# Mutating a minibinder against a DUF3231 family protein

The starting design is a 65-residue minibinder that lays its second and third helices against a mostly helical surface of its target, a DUF3231 family protein from Clostridia.

Starting design: SIDIEKIMDEEEEIFKEYKRKGKSSQEFIEAVIDLIDKNGLEKDPEYLQIIINRSIVLILLLASN

Target: MILKAIRSSITNDEIRSMWTGILKEAVETLDNYIKYLKLKGWLNIPPSYPHIPSGTNEKIDTGEAFFLWDHLAFRNDNIELTQHFYAYANDVDFKILLKEGLEETLKKQAKMLEKELRKFGIPLPVRPPNVIPSVENTHIMHDDNIFRQLFFGVQGAVIIHAHALLKSTTNDRIRKIFKDLLISEVNIQDNLILFGKFKGWLNPAPEYGTST

Folding the sequences together gives this model.
């Protein structure tokens, strides 16, 4: 509901800001609640991940290990897709946005996740090529269609991050990684809404009864 | 002797009241902790997990509506 409310608030930046603040508070409250439940011994503890290298003093459960692996695989897919979006995009502002998302968000997040997988001895998923493909016929995909695919992907990523946050109950630091990824993705969604409104590529949900 | 359905109903009634009154997520959590303690739910980890999992969802719903 909170995440849906953020999407539905495209036409009113003040309402969206209020819902974003409510989400951040709820996430902090959930993190504290999980810490309390751990302290009380009230959580059903998932199996420990058994392949952690000697010398690593942190423990994670099998679910946390899976979520780290899944997130890196997912970010790698996002990197590959964003490289294709960049190659097909024609609008200069949109190419800048895609390049910044690729370099300053996706690749940095993938690098951080890779460090975590190596720390816990989790096998790495396949990496995409670190190259933007050369394309000849950019008219196959229009920029507004690329933008809407990007926007839909960000909405999906928010859900993926939230699920990992809620399920990461063993290791407080790993849960914080997913919390930070969720908050980062919500901020990206807000930036995409503003960009899409600026370009006319986003059709805001109609507001019923302009007099109400 | 734990009547989990009654406890689930009580948790939901707390949620509805706290949502209507505009209470915070922290206040709701404190009420759920009290509900867990007074019903001895720590004695049945499966029932305890049911109430905890529901409380997490209800915290999100409290903030959204």
């Amino acid at each position: 509901m909170i995440l849906k409310a953020i999407r539905s608030s495209i036409t009113n930046d003040e309402i969206r800001s209020m819902w974003t603040g409510i989400l951040k508070e709820a996430v902090e409250t959930l993190d504290n609640y999980i810490k309390y439940l751990k302290l009380k011994g009230w959580l059903n503890i998932p199996p420990s991940y058994p392949h952690i290298p000697s010398g690593t003093n942190e423990k994670i459960d099998t679910g946390e290990a899976f979520f780290l692996w899944d997130h890196l695989a997912f970010r790698n897919d996002n990197i590959e897709l964003t490289q294709h979006f960049y190659a097909y995009a024609n609008d200069v502002d949109f190419k800048i946005l895609l390049k910044e998302g690729l370099e300053e968000t996706l690749k940095k997040q993938a690098k951080m996740l890779e460090k975590e997988l190596r720390k816990f001895g989790i096998p790495l998923p396949v990496r995409p090529p670190n190259v933007i493909p050369s394309v000849e016929n950019t008219h196959i995909m229009h920029d507004d269609n690329i933008f809407r695919q990007l926007f839909f992907g960000v909405q999906g990523a928010v859900i993926i991050h939230a699920h990992a946050l809620l399920k990461s109950t063993t290791n407080d630091r790993i849960r914080k990684i997913f919390k930070d990824l969720l908050i980062s993705e919500v901020n990206i969604q807000d930036n995409l809404i503003l960009f899409g409104k600026f370009k006319g590529w986003l059709n805001p949900a109609p507001e019923y009864g302009t007099s109400t | 002797s734990i009547d989990i359905e009654k406890i689930m109903d009580e948790e939901e009634e707390i949620f509805k009241e706290y949502k209507r009154k505009g209470k915070s997520s922290q206040e709701f959590i404190e009420a759920v902790i009290d509900l867990i303690d007074k019903n001895g739910l720590e004695k049945d980890p499966e029932y305890l997990q049911i109430i905890i999992n529901r409380s997490i969802v209800l915290i999100l719903l409290l903030a959204s509506n």

The binder's Ile33, Ile36, Glu42, Leu48 and Ile52 gather around target Trp42, while its Ile29, Ser55, Ile56 and Ile59 meet target Tyr33. All structures and effects on binding here are a prediction model's estimates, presumably reasonable but not measured.

## Asp37Glu

Q: What does lengthening this acidic side chain in helix 2 do?

A: Asp37Glu is predicted to be beneficial, and the variant becomes the current lead. Aspartate only grazes target Trp42. Glutamate rests against it and forms a salt bridge with target Lys40, probably thanks to its longer reach.

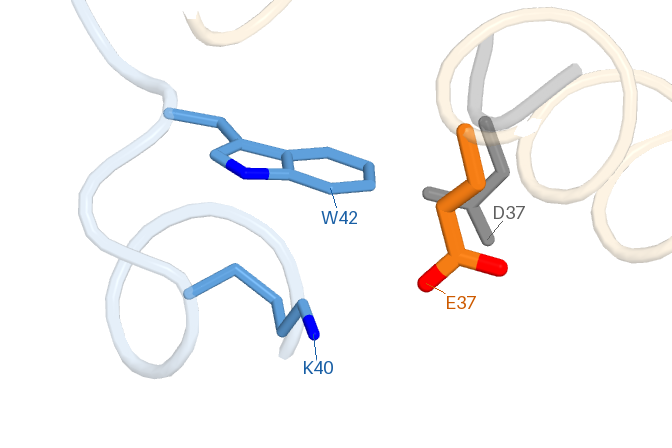
Asp37Glu beside target Lys40 and Trp42, with the old side chain gray, the new one orange and target residues blue. Here and below, any dashes link polar atoms that lie close in one sampled model; some don't hold up in repeat predictions, and the text doesn't count them.

## Glu42Gln

Q: What if Glu42Gln removes a charge from the binder's loop?

A: Predicted binding is much weaker. Glutamate lies against target Trp42, but the variant cannot be placed reliably, so contacts offer no explanation.

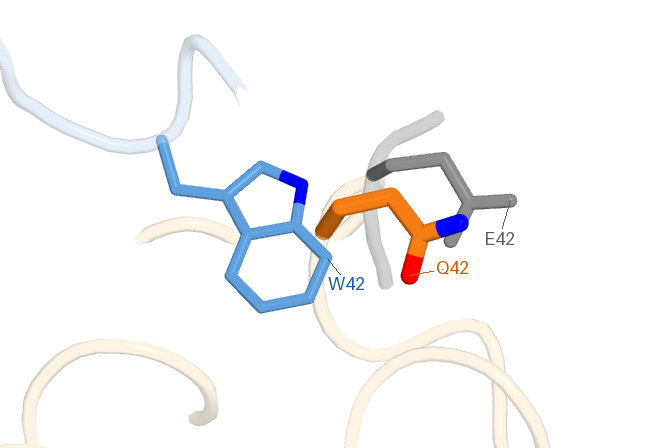
Glu42Gln beside target Trp42.

## Leu48Asn and Gln49Lys

Q: How do these neighbouring mutations in helix 3 fare?

A: The variant scores below the current lead. Leu48 covers target Trp42, and Gln49 hydrogen-bonds to the backbone of target Asn44. Losing hydrophobic cover may matter, but the new arrangement is uncertain and neither mutation is tested alone.

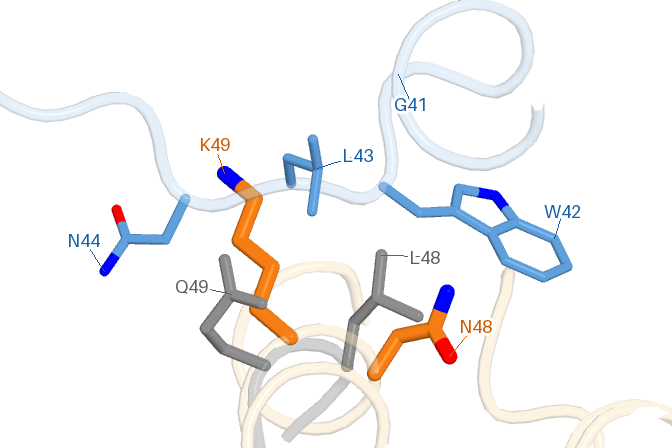
Leu48Asn and Gln49Lys near target Trp42 and Asn44.

## Gln49Asp and Leu60Phe

Q: What comes of putting an acid and an aromatic ring into helix 3?

A: Predicted binding is stronger, and both mutations are kept. Asp49 gives up the hydrogen bond to target Asn44. Phe60 settles against target Ile2, Ala26, Leu30 and Leu166, a hydrophobic patch that leucine hardly reaches, and binder Ser25 gains a hydrogen bond to target Thr29. These gains plausibly outweigh the loss.

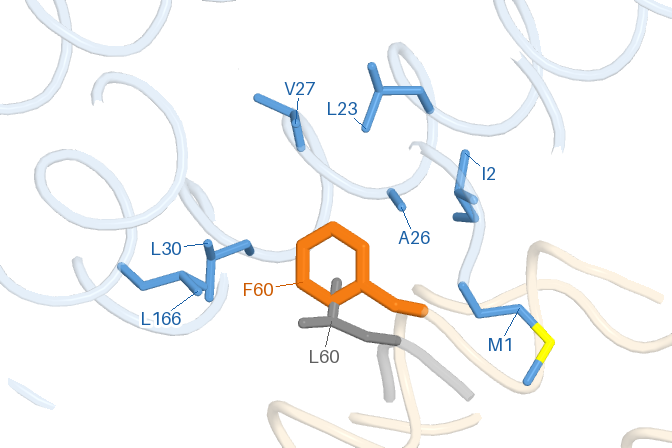
Leu60Phe among target Ile2, Ala26, Leu30 and Leu166.

## Ile29Met and Leu62Phe

Q: What about a hydrophobic swap in each contacting helix?

A: The pair scores above the current lead and replaces it. Met29 meets target Thr29 and Tyr33, as isoleucine does, while Phe62 adds a faint contact with target Ile22. Binder Phe60 picks up target Leu23 and Ala162, but Glu37 loses its salt bridge. Such mixed changes leave the cause unclear.

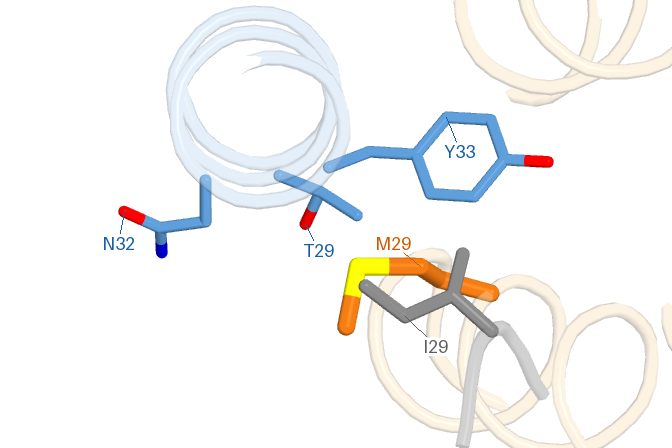
Ile29Met near target Thr29, Asn32 and Tyr33.

## Met29Ala

Q: What happens when this helix 2 position shrinks to alanine?

A: Met29Ala is predicted to be beneficial and is carried forward. Alanine leaves target Thr29 but still touches Tyr33, and binder Ile33 regains contact with target Trp42. A small side chain may let the helix seat more comfortably.

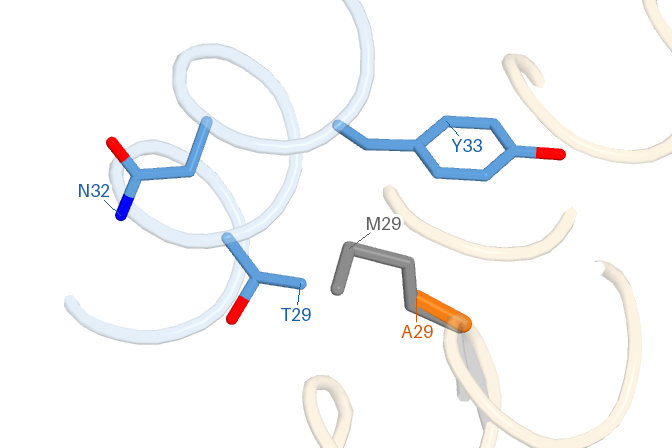
Met29Ala near target Thr29, Asn32 and Tyr33.

## Ser25Lys

Q: How does a long, positive side chain do at this helix 2 position?

A: Ser25Lys is predicted to be strongly deleterious. Lysine makes a salt bridge with target Glu25 but loses serine's hydrogen bond to target Thr29. The small hydroxyl apparently suits this spot better than the charge pair.

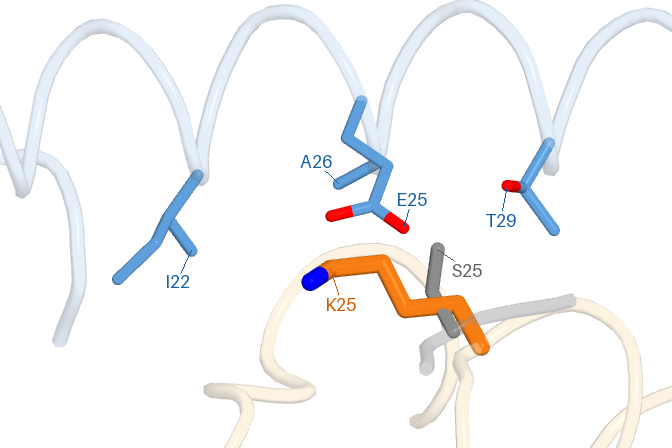
Ser25Lys beside target Glu25, Ala26 and Thr29.

## Ile33Met and Ile52Val

Q: What follows from replacing these isoleucines in helices 2 and 3?

A: The variant scores far below the current lead. Met33 retains target Tyr33 and Tyr36, and Val52 retains target Leu37, but both lose target Trp42, as does binder Glu42. Uncovering that large ring is the likely cost.

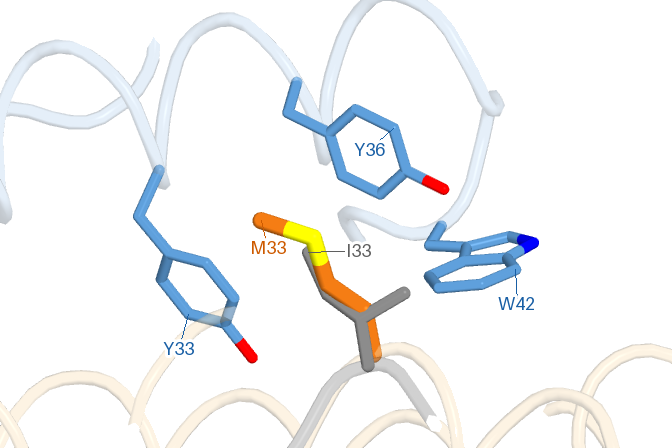
Ile33Met among target Tyr33, Tyr36 and Trp42.

## Glu37Asp and Ala63Asn

Q: What if aspartate returns to helix 2 while the end of helix 3 turns polar?

A: Predicted binding is weaker. Asp37 loses the salt bridge to target Lys40, present again in the current lead, and only skims Trp42. Ala63 touches target Ile22 and Leu23, whereas asparagine keeps only Ile22. Either mutation could contribute.

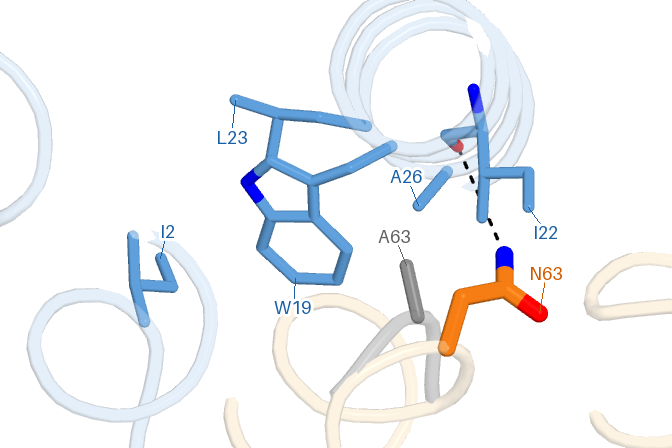
Ala63Asn near target Ile22 and Leu23.

## Asp49Ser and Phe60Arg

Q: How does helix 3 respond to losing an acid and gaining a base?

A: The pair is predicted to be highly deleterious. Ser49 drops a marginal contact with target Asn44. Of the target residues around Phe60 (Leu23, Val27, Ala162 and Leu166), arginine retains only Leu166. Its charge probably suits this hydrophobic patch poorly.

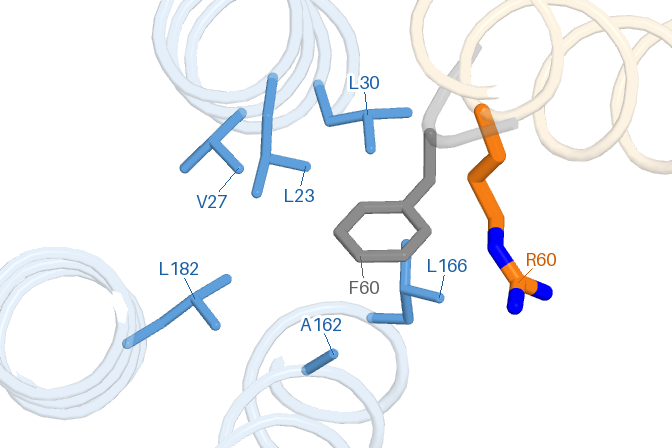
Phe60Arg among target Leu23, Val27, Ala162 and Leu166.

## Phe60Leu and Ser64Glu

Q: What results from restoring leucine and adding an acid to the binder's tail?

A: Predicted binding is stronger, making this the current lead. Leu60 keeps only target Leu166. Where serine has no lasting partner, Glu64 lies against target Met1, Ile2 and Lys4 and hydrogen-bonds to the backbone of Ile2 and Ala5. This hold on the target's N-terminus may offset the lost packing, though the mutations are not separated.

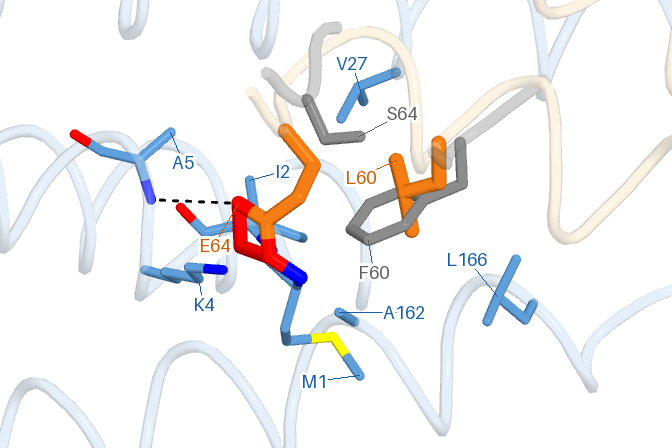
Phe60Leu and Ser64Glu with target Met1, Ile2, Lys4, Ala5 and Leu166.

## Asp49Gln and Glu64Trp

Q: And if glutamine returns to helix 3, with tryptophan in the tail?

A: This variant scores below the current lead. Gln49 recovers its hydrogen bond to target Asn44, but Trp64 leaves the target's N-terminus and merely brushes Trp19. The lost glutamate contacts seem to matter more.

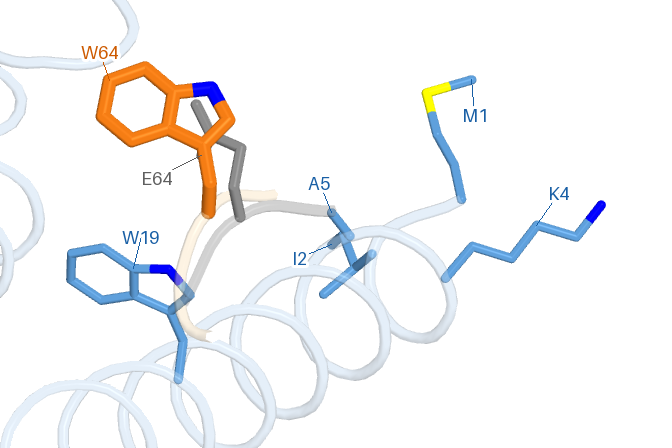
Glu64Trp near target Ile2, Ala5 and Trp19.

## Ser25Glu and Leu48Phe

Q: What do larger side chains do at these positions in helices 2 and 3?

A: Predicted binding is far weaker. In the current lead, Ser25 hydrogen-bonds to target Thr29 and Leu48 sits against target Trp42. Crowding is conceivable at either site, but no dependable arrangement emerges to show it.

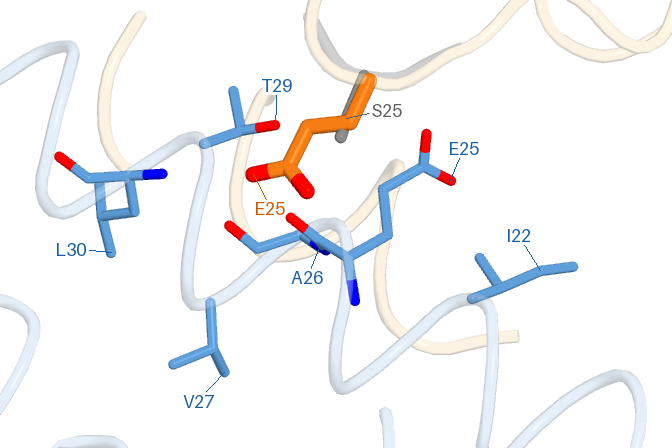
Ser25Glu, laid onto the earlier design's pose, near target Glu25, Ala26 and Thr29.

## Ile59Leu and Asn65Leu

Q: How does leucine fare in helix 3 and at the binder's last position?

A: Together the mutations are predicted to be strongly deleterious. Leu59 loses target Ala26 while keeping Thr29, Leu30 and Tyr33. Leu65 trades target Ala5 and Trp19 for Leu23, and binder Glu64 loses target Lys4, suggesting a displaced tail.

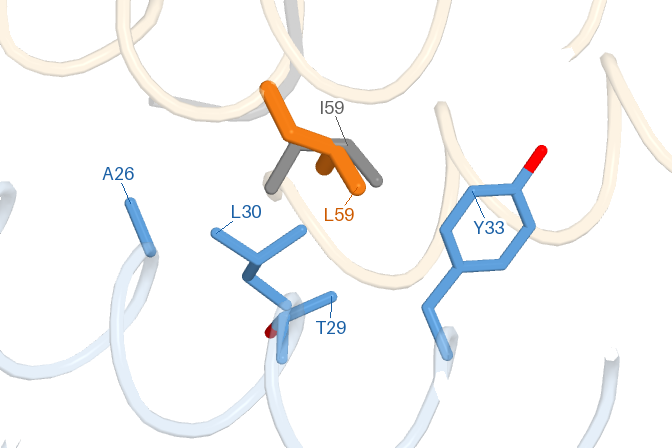
Ile59Leu among target Ala26, Thr29, Leu30 and Tyr33.

## Ile59Val and Glu64Ser

Q: What is the effect of shorter side chains in helix 3 and the tail?

A: The pair scores below the current lead. Val59 also misses target Ala26, and Ser64 exchanges the N-terminal hydrogen bonds for a glancing contact with target Trp19. Both may lack the necessary reach.

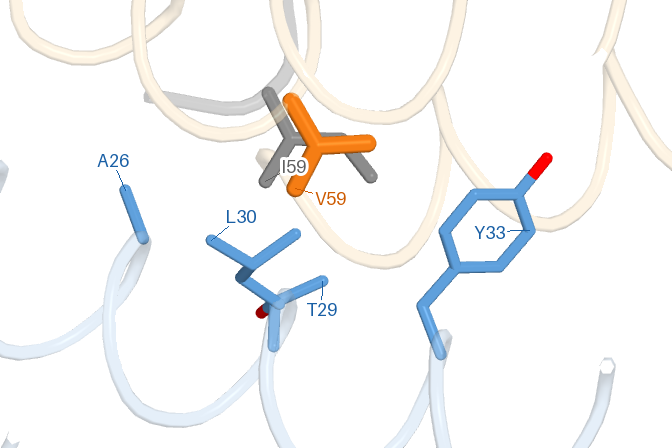
Ile59Val among target Ala26, Thr29, Leu30 and Tyr33.

## The final design

The best design is the Phe60Leu and Ser64Glu variant, which scores far above the start and has a confidently predicted interface. Its net mutations are Ile29Ala, Asp37Glu, Gln49Asp, Leu62Phe and Ser64Glu.

Final design: SIDIEKIMDEEEEIFKEYKRKGKSSQEFAEAVIDLIEKNGLEKDPEYLDIIINRSIVLILLFAEN

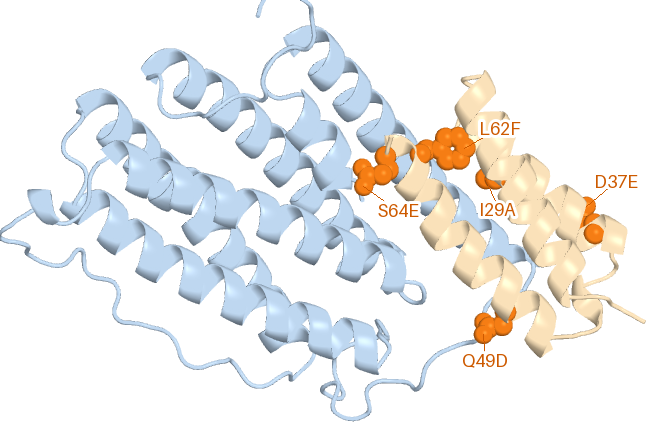
The final complex, with the target pale blue, the binder pale orange and side chains that differ from the start as orange spheres.

## What this target wants

The predictions favor a hydrophobic core, with binder Ile33, Ile36, Leu48 and Ile52 around target Trp42, and binder Ile56 and Ile59 over target Leu30 and Tyr33. They also favor alanine at binder positions 29 and 63 and a hydrophobic side chain at 60. Polar contacts complete the fit: binder Ser25, Ser55, Glu37 and Glu64 engage target Thr29, Tyr33, Lys40 and the N-terminal backbone, respectively.

The clearest things to avoid are lysine at binder position 25 and glutamine at 42. Paired mutations also argue, less directly, against uncovering target Trp42, placing a charge at binder position 60, or replacing binder Ile59 or Glu64.